Designing a minibinder for a PPM-type phosphatase domain-containing protein

How does a small helical protein grip a surface crowded with arginine and lysine? These side chains are long and flexible, with charged tips that are comfortable in water and hydrocarbon stems that can be covered. A binder has to repay whatever hydration it takes away.

Our target is a PPM-type phosphatase domain-containing protein from Actinomycetes. Every structure and binding effect here is computed rather than measured.

The target sequence is: MEALPGNLAGDVADSLPGRSLKTRKAEGKKSAQRGRKDETFSRFKLKQLKQAAKHELDCLLNSTDRVREYLAQHRCTSLDRNLFAVGDGHGNAAVISVARVGFSQRSEAEGCQKVEEVQGSGDIKPLGAALLGLDGVKLSGHHFQSRVDGRAMVVAEAETAAGKLDSETLDALADVSVWFPKL

The starting binder, 93 residues long, is: DLEALAERAKGLSLREVGAIIEALRRQSSERLYQVRLYDAFSSVFYEAYFRAAENAKSEEERAEADRIFDAFMDAFPFPYTDDDEQELRRQRQ

Predicted structure:
């Protein structure tokens, strides 16, 4: 009475770590596009542990440097920020920040993305991990992705919160989480 | 009904959920059936996986849970598409 036989898939190629991560990333994007948070994180063997969210109508106080300068000239219509804590049950955990900046026009979102993509130009301030009881965890900006979605610019960032997670896994979490719709 | 079976499977062990899914998966090779099966059982499967991983008492138990997880991920068509979702909605009415 084997729950799943060892040859269930029958093909070994997709079980390799690199291919498995690539596959999980592609599937994670689809899950995220459908707003299925648990499914999205589960593909990386990570369970959502905690979440914080804030909705605001003004982005200026929640931005820095050249991104703030851009937003002073191109006013956002909304700012939706989510912070998730996810963990694997083996002492490893990450935080994932997703910020969605709405504009009146898509061209403004595209312009915001271009400013955001310049290293060192500034950012939309993530929610602090202390909101999840994870004092001392800081989002470093090393694992982020941006996307224009309609008239919104979306930024996702990931950071290790506990234990160890591969840099590639953190990149993949950002890459898929940027596809979440407004939550 | 796949959704009813999934509801009844909540709280079962990873091995038990895996066995149910394998048995159901073998009933048909049709793509839409496989998509329905995945859609109905994925949440229950993930919950069972995390319980097994969190409660594992040895490296062997953790490795078994991970093997079952990887087999599940390899077993289903990936990813189901907007066309698949539209067809599922049409069948449910």
């Amino acid at each position: 009475m084997e729950a799943l036989p060892g040859n269930l898939a029958g093909d070994v190629a997709d079980s390799l770590p690199g291919r498995s991560l690539k596959t999980r990333k592609a599937e994670g994007k689809k899950s995220a596009q459908r707003g299925r948070k648990d499914e999205t994180f589960s593909r990386f063997k990570l369970k959502q542990l905690k979440q914080a969210a804030k909705h605001e109508l003004d982005c200026l106080l929640n931005s820095t440097d050249r991104v703030r300068e851009y937003l002073a000239q191109h006013r956002c219509t909304s700012l939706d920020r989510n912070l998730f804590a996810v963990g694997d049950g083996h002492g490893n955990a990450a935080v994932i920040s997703v910020a969605r900046v709405g504009f009146s026009q898509r061209s403004e979102a595209e312009g915001c993305q271009k400013v955001e993509e310049v290293q060192g130009s500034g950012d939309i301030k993530p929610l602090g991990a202390a909101l999840l009881g994870l004092d001392g965890v800081k989002l470093s900006g090393h694992h982020f992705q941006s996307r224009v979605d309609g008239r919104a610019m979306v930024v996702a960032e990931a950071e290790t919160a506990a234990g160890k997670l591969d840099s590639e896994t953190l990149d993949a979490l950002a890459d898929v989480s940027v596809w979440f719709p407004k939550l | 009904d796949l959704e009813a079976l999934a509801e009844r499977a909540k709280g079962l062990s990873l091995r038990e959920v895996g066995a149910i899914i394998e048995a159901l998966r073998r009933q048909s090779s049709e793509r839409l059936y496989q998509v329905r099966l995945y859609d109905a059982f994925s949440s229950v499967f993930y919950e069972a996986y995390f319980r097994a991983a969190e409660n594992a008492k040895s490296e062997e138990e953790r490795a078994e849970a991970d093997r079952i997880f990887d087999a599940f991920m390899d077993a289903f068509p990936f990813p189901y598409t907007d066309d698949d979702e539209q067809e599922l909605r049409r069948q449910r009415q």

At the outset, binder helices 3 and 4 lie against target S42, R43 and K45, helices 2 and 4 meet target L8, and helix 5 offers acids to target R34. Each variant is made from the incumbent, the best design so far, and edits always name binder residues.

1. The A19W/E47Q variant shows essentially unchanged predicted binding. In helix 2, the tryptophan reaches target L4, where alanine has no steady contact. Binder position 47, in helix 3, stays out of the interface. The added hydrophobic contact brings no evident gain, and the starting design remains the incumbent.

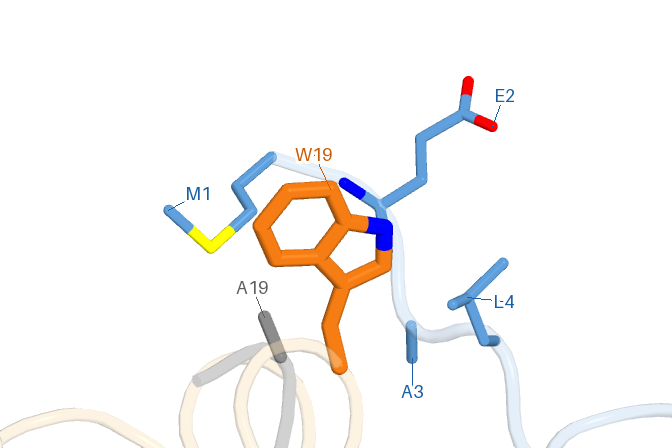
Binder edit A19W beside target M1 to L4, with the old side chain gray, the new one orange and target residues blue. In every panel, a dashed line is a polar contact in that particular model; the description keeps to bonds found in a majority of the models.

2. What G18L/F78R produces is weaker predicted binding. Binder G18, in helix 2, has no steady contact, while the loop residue F78 rests on target E27. The variant cannot be placed reliably on the target, so we have no new contacts to explain the loss. We keep neither edit.

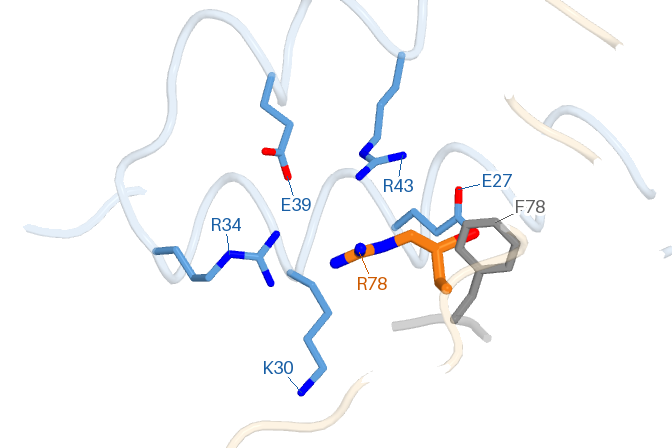
Binder edit F78R with target E27, K30 and R34.

3. The modeled complex suggests that E30D/F50H/D83E greatly tightens binding. In helix 3, histidine keeps the phenylalanine's packing against target S42, K45, L46 and K47, and adds a hydrogen bond to that serine. Binder Y38 also gains a hydrogen bond to target E39. Binder positions 30, in a loop, and 83, in helix 5, make no steady contact before or after. A ring that both packs and bonds is the likeliest explanation, though the edits are not tested separately. All three enter the new incumbent.

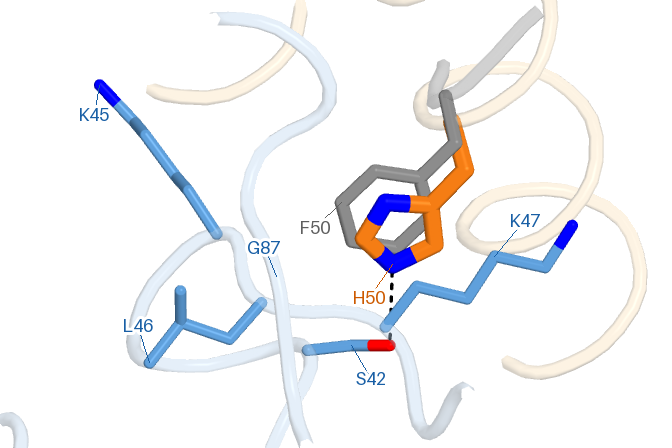
Binder edit F50H with target S42, K45, L46 and K47.

4. Applied to the incumbent, Y38F/D74E strongly disfavors binding in the model. Without its hydroxyl, the helix 3 ring still lies on target E39 but loses its hydrogen bonds to target E39 and R43. In helix 4, the longer acid leaves target L16 and only grazes target P17, G18 and R19. The binder shifts, and a new salt bridge from its D82 to target K30 does not compensate. The missing hydroxyl is a plausible cause, and both edits are dropped.

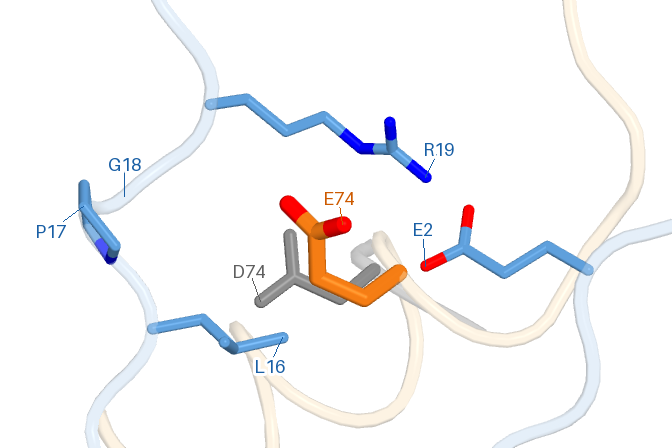
Binder edit D74E with target L16 to R19.

5. The R26S/F69L variant's predicted binding parallels the incumbent's. Binder position 26, in helix 2, stays clear of the target. In helix 4, phenylalanine covers target S42, R43 and K45, whereas leucine just brushes S42 and K45. As the binder moves, its D70 loses a salt bridge to target K45 and its H50 gains a hydrogen bond to the backbone of target L46. Such exchanges may cancel, and the incumbent stays.

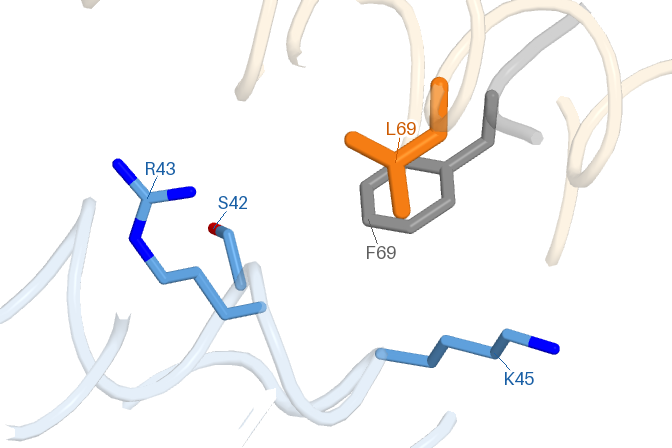
Binder edit F69L with target S42, R43 and K45.

6. It seems from the model that the H50F/F69H variant binds much less strongly than the incumbent. Restoring phenylalanine at binder position 50 removes both the hydrogen bond and the packing with target S42. The new H69 bonds to that serine's backbone and retains contact with target K45, but not R43. Given variant 3, we can suspect the loss of H50, although this pair alone cannot settle it. The variant is set aside.

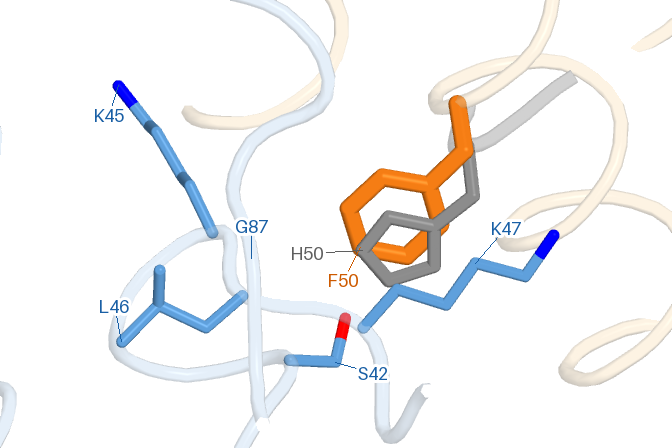
Binder edit H50F with target S42, K45, L46 and K47.

7. The A19G/R62K variant shows about the same computed binding. Glycine in helix 2 picks up a faint contact with target A9. In helix 4, arginine lies against target H90 and hydrogen-bonds to it, while lysine hardly reaches it. That bond may be dispensable, or offset by a new salt bridge from binder D70 to target R24. The incumbent holds.

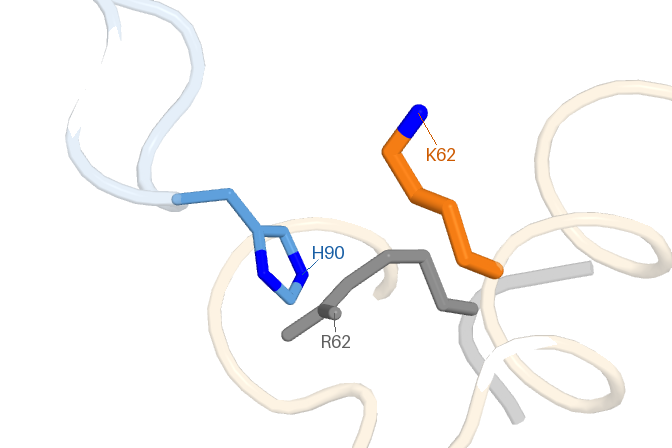
Binder edit R62K with target H90.

8. What A19I/R25V/I68K produces is much weaker predicted binding. Neither helix 2 position contacts the target steadily, before or after. In helix 4, lysine skims target N7 and L8, where isoleucine has no steady partner, and binder Y38 loses its bond to target E39. These contacts hardly explain so large a loss, though two beta-branched residues might strain helix 2. Nothing is carried forward.

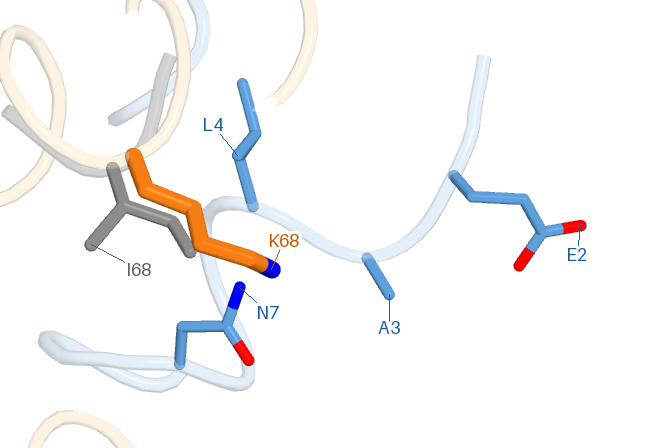
Binder edit I68K with target E2, A3, L4 and N7.

9. Modeling suggests that F69D/P77Y/F78E greatly loosens binding. In the incumbent, F69 covers target S42, R43 and K45, while in the binder's loop F78 rests on target E27 and K30, and P77 grazes target R19 and E27. No dependable placement emerges for the variant. Trading two rings for acids could cost packing, and removing proline could slacken the loop, but both ideas are conjecture. We keep the incumbent.

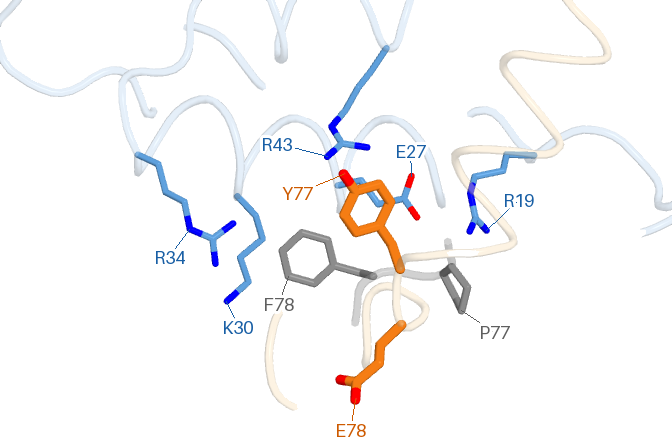
Binder edits F78E and P77Y, laid onto the earlier design's pose, with target R19, E27, K30 and R34.

10. Applied to the incumbent, Y46F/F69H is predicted to favor binding. In helix 3, binder position 46 sits against target E39 and S42 with or without its hydroxyl. Histidine at binder position 69 preserves packing on target R43 and K45 and adds hydrogen bonds to target R24 and the backbone of target S42. Again a polar ring seems to suit this patch, though Y46F may contribute. F69H also appears in variant 6, which strengthens our suspicion of H50F there. This variant becomes the incumbent.

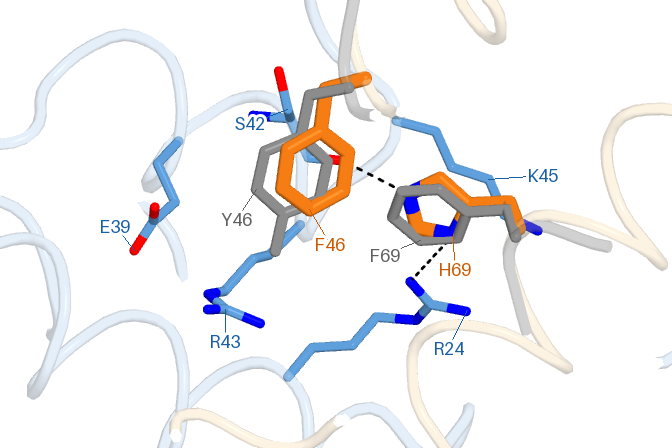
Binder edits F69H and Y46F with target R24, E39, S42, R43 and K45.

11. The E64D/E85I variant's computed binding roughly matches the incumbent's. Binder position 64, in helix 4, has no steady contact either way. In helix 5, isoleucine gives up the glutamate's salt bridges to target R34 and R36 but still leans on R34. Those bridges may be worth little in water, or new hydrogen bonds from binder R15 and R62 to the target backbone may compensate. Neither edit is kept.

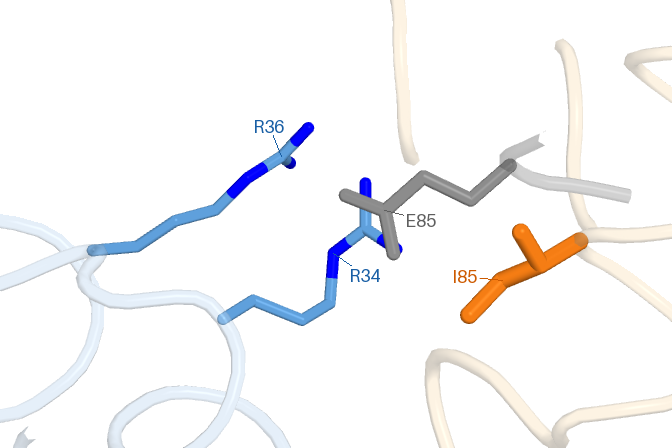
Binder edit E85I with target R34 and R36.

12. It seems that the Y38F/D39P variant binds less strongly than the incumbent in the model. The ring contacts target E39 and R43 but can no longer hydrogen-bond to them. Proline removes the salt bridge to target R36 and may distort helix 3, and the binder shifts. Both variants containing Y38F have now lost ground, which implicates the hydroxyl without isolating it. The incumbent stays.

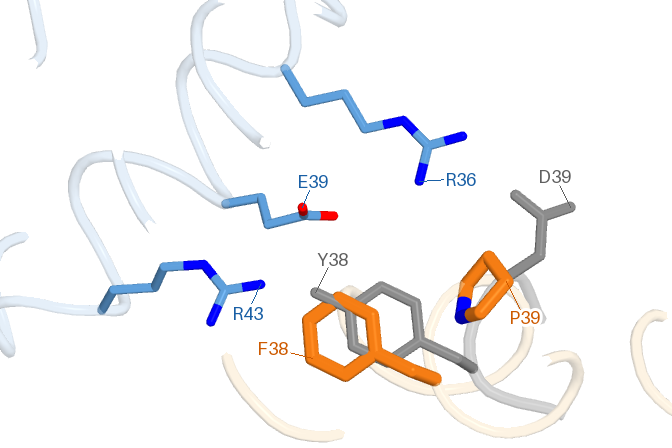
Binder edits Y38F and D39P with target R36, E39 and R43.

13. The E54Y/D70W variant shows reduced predicted binding. In helix 3, tyrosine exchanges a salt bridge to target K47 for packing there and hydrogen bonds to the backbone of target G87 and G89. In helix 4, tryptophan lies on target L16, G18 and R19, replacing an aspartate that pairs with target R19, R24 and K45. The binder moves, and aromatic bulk appears a poor substitute for charge pairing here. We drop both edits.

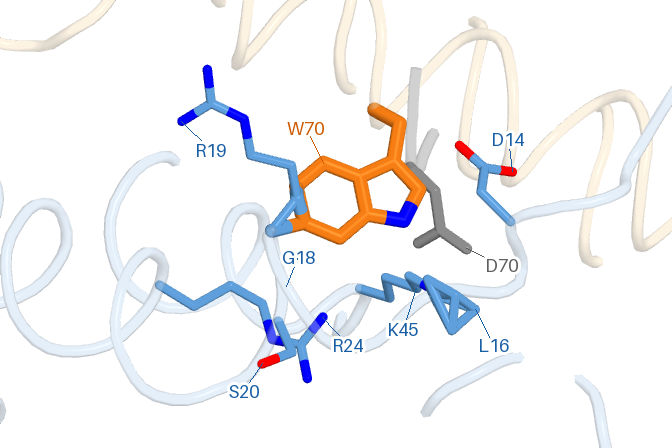
Binder edit D70W with target L16, G18, R19, R24 and K45.

14. What H69Y/T81S produces is far weaker modeled binding. Tyrosine bonds to the backbone of target S42 and R43, but loses the histidine's bond to target R24 and its packing on R43. Binder loop position 81 only brushes target R34 in either form. The binder shifts and sheds several other contacts, so perhaps the longer ring fits poorly. The incumbent is retained.

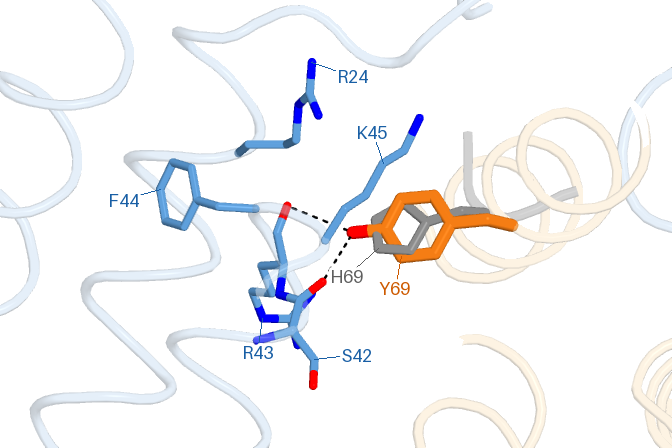
Binder edit H69Y with target R24, S42, R43 and K45.

15. The modeled complex suggests that R31H/M73L tightens binding. Binder position 31, in helix 3, makes no steady contact with either side chain. In helix 4, leucine keeps the methionine's contact with target R43, releases target R24 and E27, and hydrogen-bonds through its backbone to target R19. Neighboring binder D74 gains a salt bridge to the same arginine. Better engagement of R19 may explain the gain, though R31H cannot be excluded. Both edits join the incumbent.

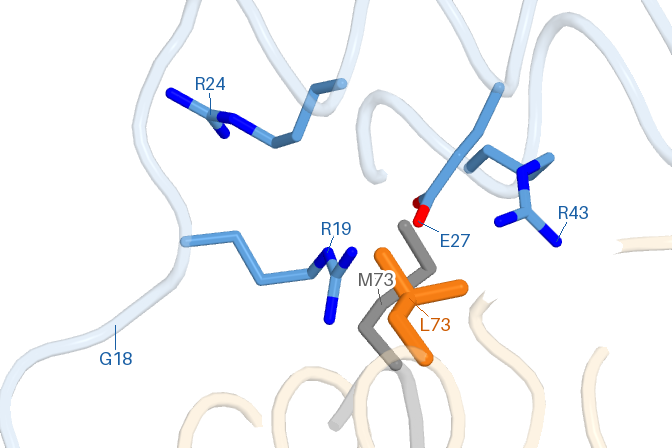
Binder edit M73L with target R19, R24, E27 and R43.

16. Applied to the incumbent, G18A/E22D is predicted to be binding-neutral. In helix 2, alanine settles against target L8 and A9, where glycine only skims L8. Aspartate keeps the glutamate's contact with L8, reaches target N7 and bonds to the backbone of L8 and A9. Elsewhere, binder A53 loses its backbone bond to target H90 and binder I68 leaves target G10, perhaps offsetting the gains. The incumbent stands.

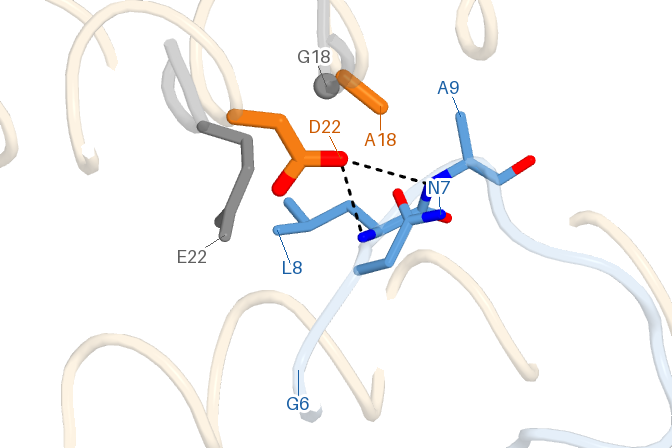
Binder edits E22D and G18A with target G6 to A9.

The best design overall is variant 15, which carries E30D/R31H/Y46F/F50H/F69H/M73L/D83E and is predicted to bind far better than the start, with a confidently modeled interface.

Its sequence is: DLEALAERAKGLSLREVGAIIEALRRQSSDHLYQVRLYDAFSSVFFEAYHRAAENAKSEEERAEADRIHDAFLDAFPFPYTDEDEQELRRQRQ

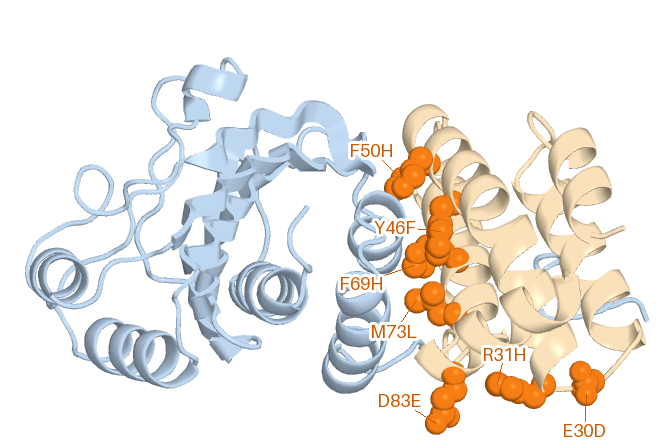
The final complex, with the target pale blue, the binder pale orange and side chains that differ from the start as orange spheres.

So what does this target want? Since the edits come in groups, the answers are inferences. Against target E39 to K47, the predictions favor rings that both pack and hydrogen-bond: tyrosine at binder position 38 and histidines at 50 and 69. Nonpolar side chains serve beside them, with binder F46 on target E39 and S42, and binder L73 on target R43. Around this center, the favored design pairs its acids D39, E54, D70 and D74 with target R36, K47, K45 and R19, respectively.

The predictions disfavor variants that remove the hydrogen-bonding groups at binder positions 38 or 50, put tyrosine or aspartate at 69, place a charge at 78, or trade those surrounding acids for proline or bulky rings. Extra contacts from helix 2 to the target's N-terminal loop bring no clear predicted benefit. What the models favor is a central set of well-fitted polar rings, with acids around them to meet the target's positive charges.